The target was an outer membrane lipoprotein-sorting protein from Bacteroidales, and the sequence used may cover only one domain of it. Proteins of this family carry lipoproteins across the periplasm to the outer membrane. The binder was a nanobody of 120 residues. Every structure below, and every gain, loss or tie, was calculated, not measured.

Target sequence: MKRLSMMLVAALLAVGGYAQTAKSVLDKAAATITAPQGVKANFKMSATSGSTSGTIAIKGKKFYATTPQATVWFDGKTQWTYMKNNDEVNVSNPTEAQLQAINPYNFINLYKRGYNYTINTTGKDYVVHLLANSGERKIKELFVTVDKKNYQPKQVKMLHGKKWTTFDISNIKKEKLADGQFRFNSKDFPKAEIIDLR

Starting nanobody: EVQLVESGGGLVQAGGSLRLSCAASGFIIEEEEIYWYRQAPGKEREWVAAIDDDDSTDYADSVKGRFTISRDNSKNTVYLQMNSLKPEDTAVYYCNVLALGFLLVSGDYWGQGTQVTVSS

Folding the sequences together gives this model.
């Protein structure tokens, strides 16, 4: 009787503990990158088709990212993408799934709804698995690797279709960032062709 | 250039059937997830069905058992077979593909839609 009751309580606490722990880890990870003044980091983006590296700056929902191939500004509604090889700037209003493919920190806008969470706590880092709970979600799975000491996200893997994309994230630091950094300025690109896709 | 063109909509009585087509160009549908959405007047756009690149399918609860998504890779075309139609199915139907590229390139492509009207 007492041993069985303790096993039932332990099992219920373990299940509830994993779900609460996964969400708590994601909440803490989100907090490390939502500083009011801004956050900067380095990333490496890898997929079957190749890899690239760059920097990302984030302030609230705004972000600015650059790689050798492109620069992206997002002011919370509008995205500008400068393609360095073509000297073209595309203007768009991106969907959530498009944002996730560009900004590895976009999981903070996804994880609260439409995903089931599990967490692996046994390794060097926390690894939270987000699994979409319906075919409505275009990003089917995410894995978010979170540093156990400081709760900084270290890696985000995402699945769309059969294609995995991995972001390795490093050198996260808080930095005072002006709002103007998150908007394209045509004076900086006087010869670029503007293609408005909105 | 990626284009999606829906067709096959029209007026049908409740209990009837329609087959929608989505002809794609500029990409290979065999390699992508393709979605159907619909939007009734005054309502938000809602997901209806999806077909994965391995032909796995999923449906919104409101259409399960009545609608079937399929594709013909030789025609680069996705279909939505709609049976046992209800007045609540009245909407503009859109097909959609999200092409997630590499190197900060992506595209969310929508057709212009086809109207389905189901009379009581």

Residues were numbered sequentially along each chain, not by an antibody scheme.

In the starting model, the nanobody met the target in two broad zones. The first was polar and rich in target lysines. There, Glu33 in CDR1 formed a salt bridge with the target's Lys140, and Asp54 in CDR2 formed one with the target's Lys162, where Asp53 also made contact. Asp58 hydrogen-bonded to the backbone of the target's Gly135, and framework Trp47 lay against the target's Gly135 and Glu136. In CDR3, Asn96 hydrogen-bonded to the target's Lys138, and Asp108 formed a salt bridge with that same lysine.

The second zone was mostly greasy and belonged to CDR3. Leu98 and Leu100 covered the target's Gln98 and His160. Phe102, Leu103, Leu104 and Val105 reached a surface that included the target's Met45, Thr52, Thr67, Val72, Met83 and Ile102. This starting design was the first reference.

## Trial 1: Leu103Val

Relative to the reference, Leu103Val was predicted to make the nanobody a poorer binder of the target. Leu103 sat in CDR3 against the target's Thr52 and Gln69. The valine variant gave no dependable model of the complex, so its new contacts could not be read. Valine is also hydrophobic but shorter, and the loss probably reflected reduced reach. The starting design remained the reference.

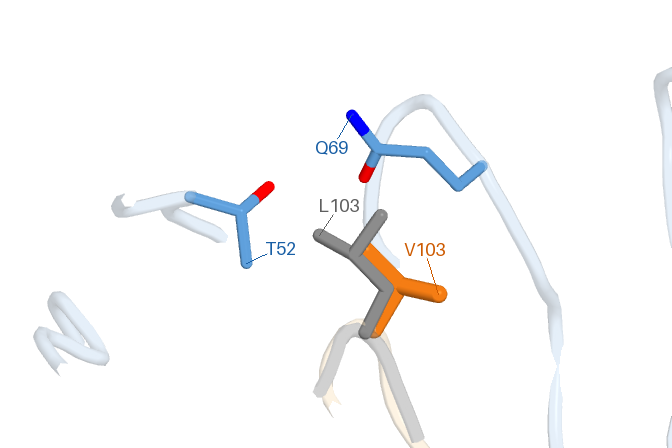
Close-up of Leu103Val with the target's Thr52 and Gln69; the old side chain is gray, the new one orange and the target's residues blue. The close-ups each come from a single predicted structure, whose polar contacts are dashed; the text goes by what most predictions agree on, which may be fewer bonds.

## Trial 2: Thr57Ile

Applied to the reference, Thr57Ile was predicted to disfavor binding strongly. Thr57 lay late in CDR2 and had no lasting contact with the target. The isoleucine variant could not be placed with confidence. The mutation exchanged a small polar side chain for a greasy one, but no contact was there to explain so large a drop. The reference was unchanged.

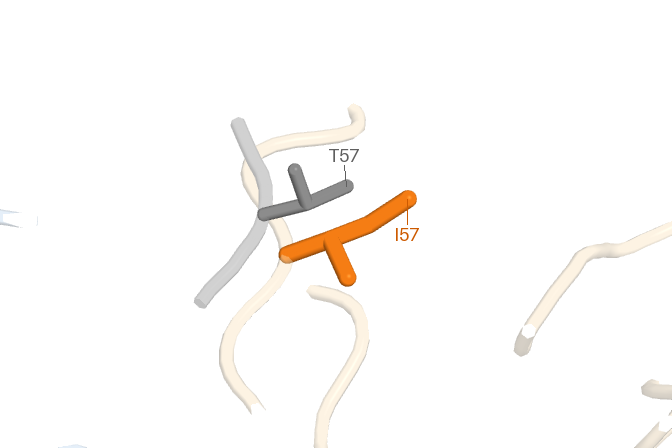
Close-up of Thr57Ile, with no target residue close enough to be drawn.

## Trial 3: Asp108Glu

Versus the reference, Asp108Glu was predicted to bind worse. Asp108, near the end of CDR3, touched the target's Thr95 and formed a salt bridge with the target's Lys138. Glutamate kept the negative charge, yet the variant yielded no trustworthy pose. Since the charge was the same, the longer side chain was the likelier problem. Asp108 was kept.

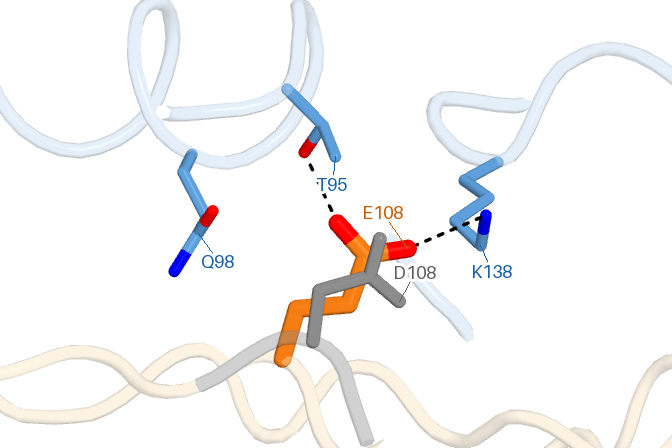
Close-up of Asp108Glu with the target's Thr95, Gln98 and Lys138.

## Trial 4: Asn96Tyr

Asn96Tyr, compared with the reference, was predicted to reduce affinity for the target greatly. Asn96 opened CDR3 with a hydrogen bond to the target's Lys138. With tyrosine there, the model did not converge on a believable complex. A large aromatic ring probably fitted poorly where a compact polar side chain had been. Asn96 stayed in the reference.

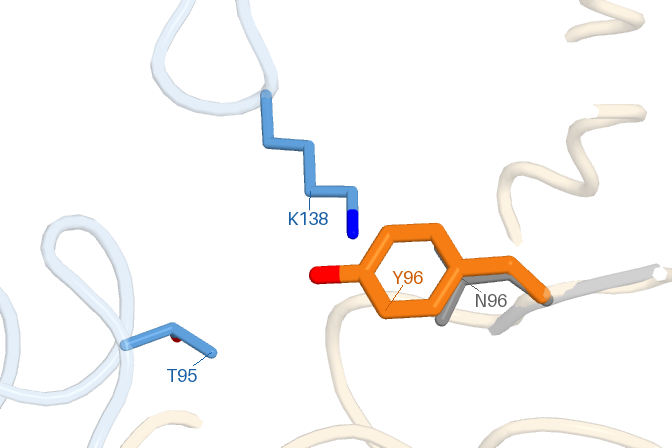
Close-up of Asn96Tyr, with the variant laid onto the earlier design's pose, and the target's Thr95 and Lys138.

## Trial 5: Phe102Gln

Relative to the reference, Phe102Gln was predicted to make the nanobody a poorer binder of the target. Phe102, in the middle of CDR3, spread over the target's Met45, Ala47, Gly50 and Ser51. No firm placement emerged for the glutamine variant. Glutamine is polar and has no aromatic ring, so it was probably a weak substitute against a surface that included methionine and alanine. Phe102 was retained.

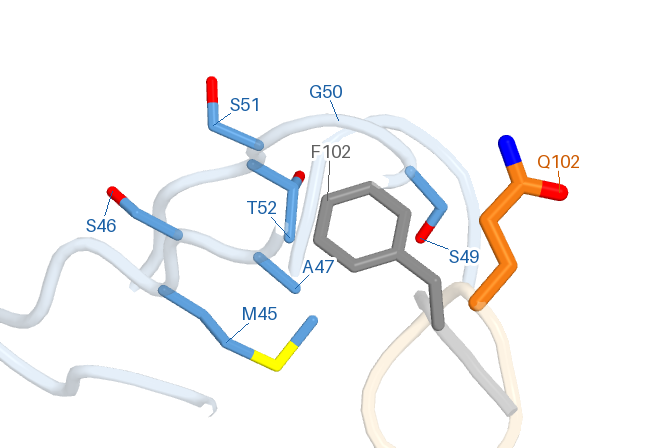
Close-up of Phe102Gln with the target's Met45, Ser46, Ala47, Ser49, Gly50, Ser51 and Thr52.

## Trial 6: Leu104Tyr

Applied to the reference, Leu104Tyr was predicted to disfavor binding. Leu104 in CDR3 contacted the target's Thr67, Ala70, Val72 and Ile102. The tyrosine variant had no pose that could be relied on. Tyrosine is bulkier and carries a hydroxyl group, and its size may have been hard to accommodate here. The starting design was still the reference.

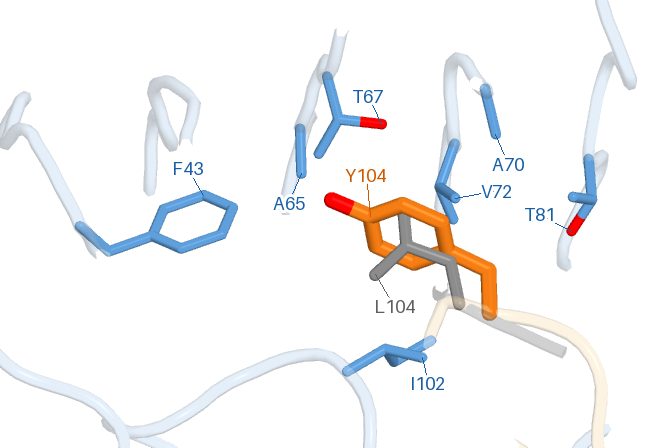
Close-up of Leu104Tyr with the target's Phe43, Ala65, Thr67, Ala70, Val72, Thr81 and Ile102.

## Trial 7: Asp53His

Versus the reference, Asp53His was predicted to bind better. Asp53 in CDR2 rested against the target's Lys162, and His53 did the same. Elsewhere, Phe102 gained contact with the target's Ser49, while the neighboring Asp54 lost its salt bridge with the target's Lys162. Giving up acidic character beside a lysine would not normally be expected to help, and the listed contacts did not explain the gain. Asp53His was carried forward, and the design bearing it became the reference.

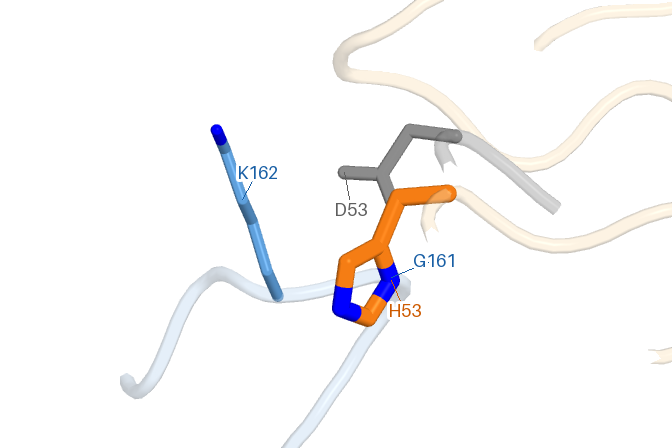
Close-up of Asp53His with the target's Gly161 and Lys162.

## Trial 8: Asp52Tyr

Asp52Tyr, compared with the reference, was predicted to reduce affinity for the target greatly. Asp52, also in CDR2, only grazed the target's Lys140 and Gly161. The tyrosine variant produced no convincing complex. The mutation removed a negative charge near a target lysine and added a large ring, and either change could have contributed. Asp52 was kept, alongside His53.

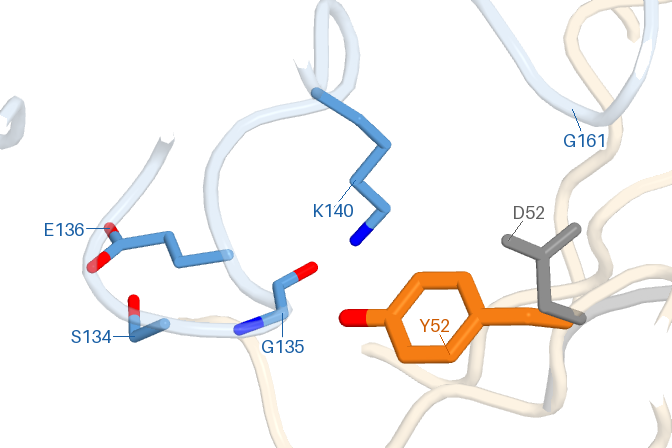
Close-up of Asp52Tyr, with the variant laid onto the earlier design's pose, and the target's Ser134, Gly135, Glu136, Lys140 and Gly161.

## Trial 9: Ser106Leu

Relative to the reference, Ser106Leu was predicted to make the nanobody a far poorer binder of the target. Ser106, toward the end of CDR3, had only a marginal contact with the target's Gln98. Once leucine replaced it, the pose became uncertain. Leucine is larger and cannot hydrogen-bond through its side chain; its bulk was a plausible cause. The reference did not change.

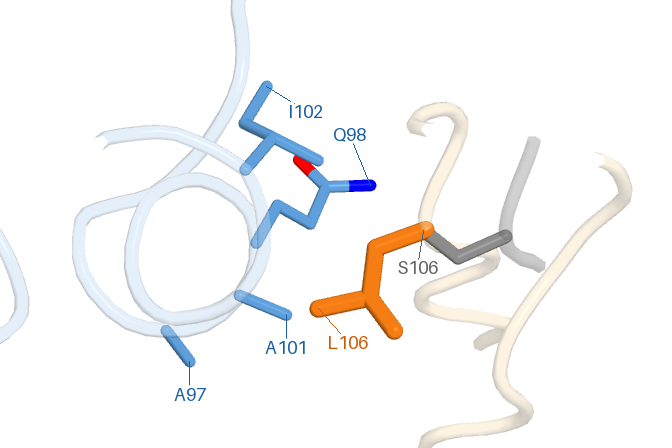
Close-up of Ser106Leu with the target's Ala97, Gln98, Ala101 and Ile102.

## Trial 10: Ser106Gln

Applied to the reference, Ser106Gln was predicted to disfavor binding strongly. The same serine, lightly touching the target's Gln98, was now replaced by a longer polar residue. Again the model offered no settled arrangement. Glutamine preserved polarity but not small size, which pointed to size as the shared difficulty of both replacements. Ser106 stayed.

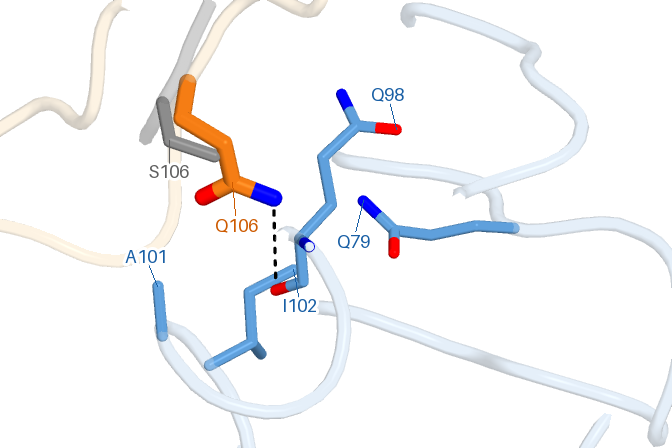
Close-up of Ser106Gln with the target's Gln79, Gln98, Ala101 and Ile102.

## Trial 11: Leu104Gly

Versus the reference, Leu104Gly was predicted to bind better. Leu104 had been touching the target's Thr67, Val72 and Ile102; Gly104 kept only a slight contact with Ile102. Nearby, Phe102 gained the target's Thr52 and lost Ser49. Glycine has no side chain, so the gain did not come from new contacts at position 104. Relief of crowding, or added freedom in the loop, may have let Phe102 settle differently. Leu104Gly was carried forward, joining Asp53His in the new reference.

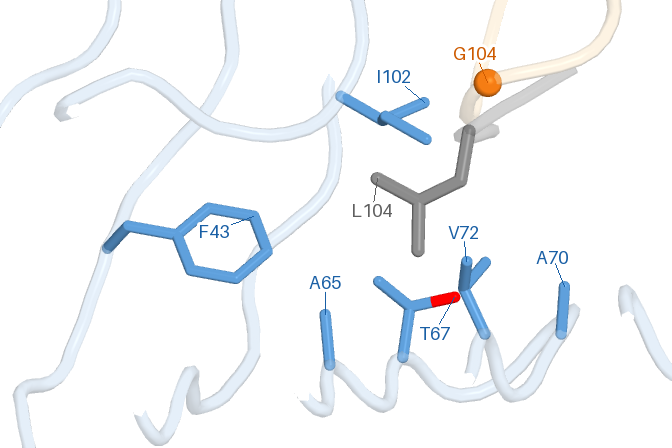
Close-up of Leu104Gly with the target's Phe43, Ala65, Thr67, Ala70, Val72 and Ile102.

## Trial 12: Leu98Lys

Leu98Lys, compared with the reference, was predicted to reduce affinity for the target greatly. Leu98 in CDR3 lay against the target's Gln98, Lys138 and His160, and its backbone hydrogen-bonded to His160. In the variant, the nanobody adopted a different pose, and Lys98 only brushed the target's Leu197. Placing a positive charge beside the target's Lys138 was probably unfavorable, as was losing leucine's greasy surface. Leu98 was kept.

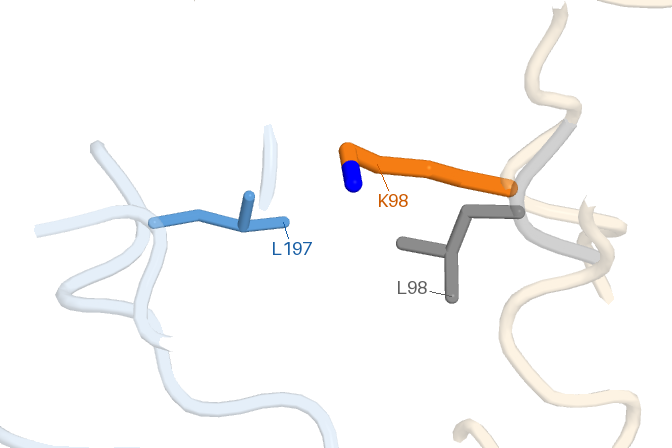
Close-up of Leu98Lys, with the old binder laid onto the new pose, and the target's Leu197.

## Trial 13: Gly104Arg

Relative to the reference, Gly104Arg was predicted to make the nanobody a far poorer binder of the target. Gly104 had lightly touched the target's Ile102, whereas Arg104 made only a slight contact with the target's Met83. Phe102 lost the target's Thr52, and Ser106 lost a hydrogen bond to the target's Gln98. The long, charged arginine probably disturbed its CDR3 neighbors while gaining little itself. Gly104 remained.

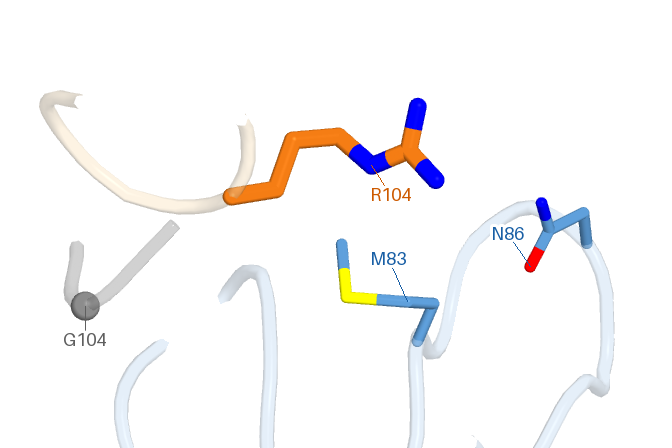
Close-up of Gly104Arg, with the old binder laid onto the new pose, and the target's Met83 and Asn86.

## Trial 14: Ala50Glu

Applied to the reference, Ala50Glu was predicted to disfavor binding strongly. Ala50, at the start of CDR2, made a slight contact with the target's Gly135. The glutamate variant lacked a credible pose. Although target lysines lay in the wider area, a larger charged side chain probably suited this tight spot poorly. Ala50 was kept.

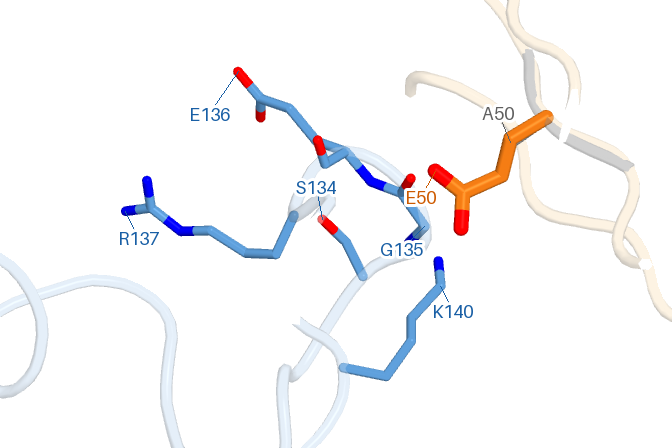
Close-up of Ala50Glu, with the variant laid onto the earlier design's pose, and the target's Ser134, Gly135, Glu136, Arg137 and Lys140.

## Trial 15: Glu33Asp

Versus the reference, Glu33Asp was predicted to bind better. Glu33 in CDR1 had formed a salt bridge with the target's Lys140; Asp33 only skimmed Lys140 and Gly161. In exchange, Tyr35 gained hydrogen bonds to the target's Lys140 and to the backbone of its Arg137, and His53 gained contact with the target's Gly161. Asp108 lost its salt bridge with the target's Lys138. The shorter acid may have made room for Tyr35, whose new bonds could have outweighed the losses. Glu33Asp was carried forward, and the reference now held Asp53His + Leu104Gly + Glu33Asp.

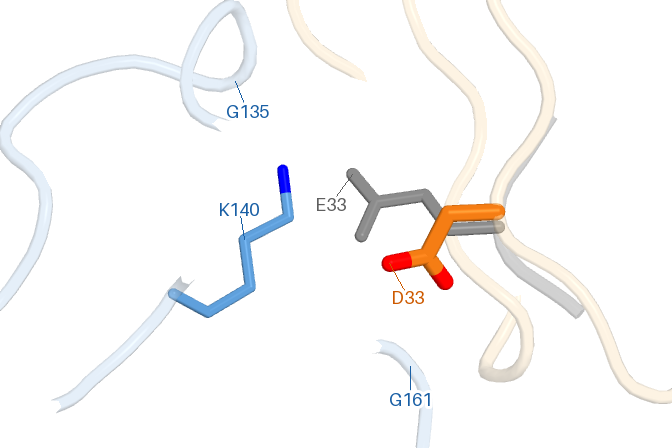
Close-up of Glu33Asp with the target's Gly135, Lys140 and Gly161.

## Trial 16: Asp33Tyr

Asp33Tyr, compared with the reference, was predicted to reduce affinity for the target. Tyr33 found a new neighbor in the target's His160, and Asp108 regained its salt bridge with Lys138. However, Tyr35 lost its hydrogen bonds to Lys140 and the Arg137 backbone, and His53 lost Gly161. The bulky ring probably displaced a better-organized polar arrangement. Asp33 stayed in the reference.

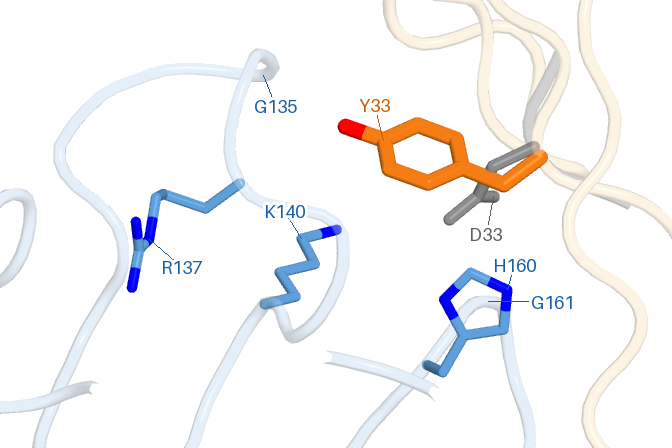
Close-up of Asp33Tyr with the target's Gly135, Arg137, Lys140, His160 and Gly161.

## Trial 17: Val105Pro

Relative to the reference, Val105Pro was predicted to make the nanobody a poorer binder of the target. Val105 in CDR3 touched the target's Met83; Pro105 shifted to the target's Asn90, and Phe102 lost Thr52. Proline restricts the backbone, which may have disturbed the loop. Val105 was kept.

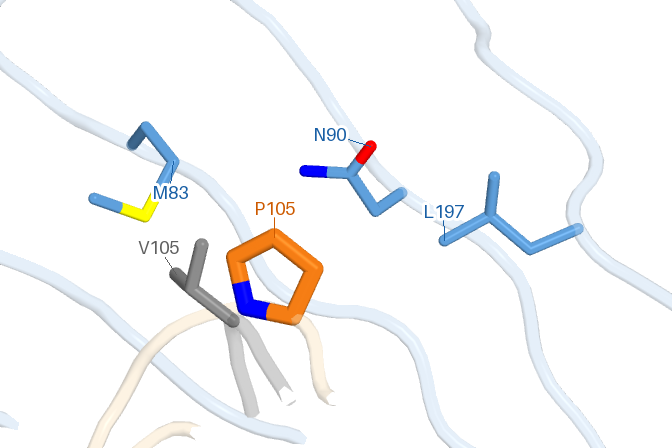
Close-up of Val105Pro with the target's Met83, Asn90 and Leu197.

## Trial 18: Val105Asn

Applied to the reference, Val105Asn was predicted to be about binding-neutral. Asn105 lost the contact with the target's Met83 and formed no lasting replacement. That contact therefore seemed to contribute little, and polarity was apparently tolerated. With no gain to carry forward, Val105 stayed.

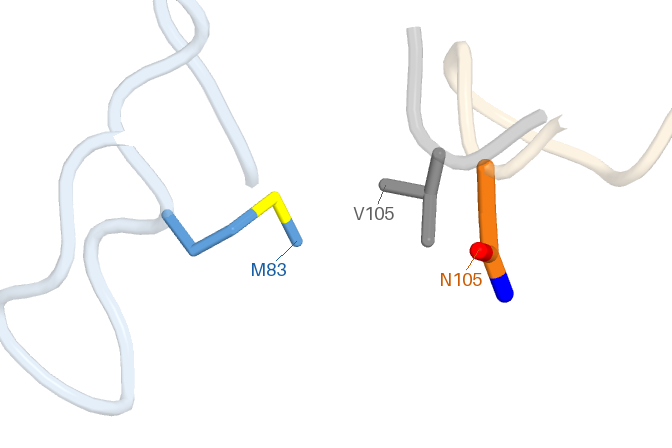
Close-up of Val105Asn with the target's Met83.

## The final design

The best design carried Asp53His + Leu104Gly + Glu33Asp and was predicted to bind far better than the starting nanobody. Its interface was modelled with confidence. Besides the contacts of Tyr35 and His53, it showed a salt bridge between Asp52 and the target's Lys140, and a hydrogen bond from Ser106 to the target's Gln98.

Final nanobody: EVQLVESGGGLVQAGGSLRLSCAASGFIIEEEDIYWYRQAPGKEREWVAAIDHDDSTDYADSVKGRFTISRDNSKNTVYLQMNSLKPEDTAVYYCNVLALGFLGVSGDYWGQGTQVTVSS

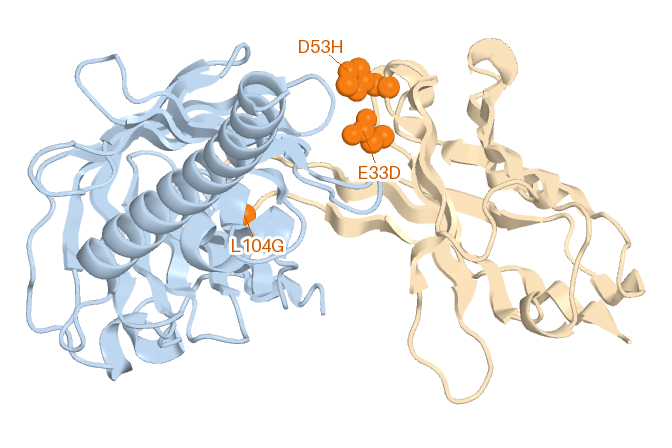
The whole final complex, with the target pale blue, the binder pale orange and the side chains that differ from the start as orange spheres.

## What this target wants from a binder

The predictions favored a polar CDR1 and CDR2 set against the target's lysine-rich loops, joined to a largely hydrophobic CDR3. At position 33, a short acid was preferred to either glutamate or tyrosine, apparently because Tyr35 could then bond well. Asp52 was best left acidic near Lys140. Histidine was favored over aspartate at position 53, for reasons the contacts left open. Ala50 was best kept small, and Thr57 unchanged, although its role was unclear.

In CDR3, the predictions favored leucine at positions 98 and 103 and phenylalanine at 102. They also favored compact polar residues: asparagine at 96, serine at 106 and aspartate at 108. Position 104 wanted glycine: leucine was workable, but tyrosine and arginine each fared worse than the residue they replaced. Position 105 accepted valine or asparagine but not proline.

The main things to avoid were bulk at the tight positions 50, 104 and 106, and a positive charge at 98, near the target's Lys138. A salt bridge was no guarantee of a better prediction, since two of the favored mutations each came with the loss of at least one.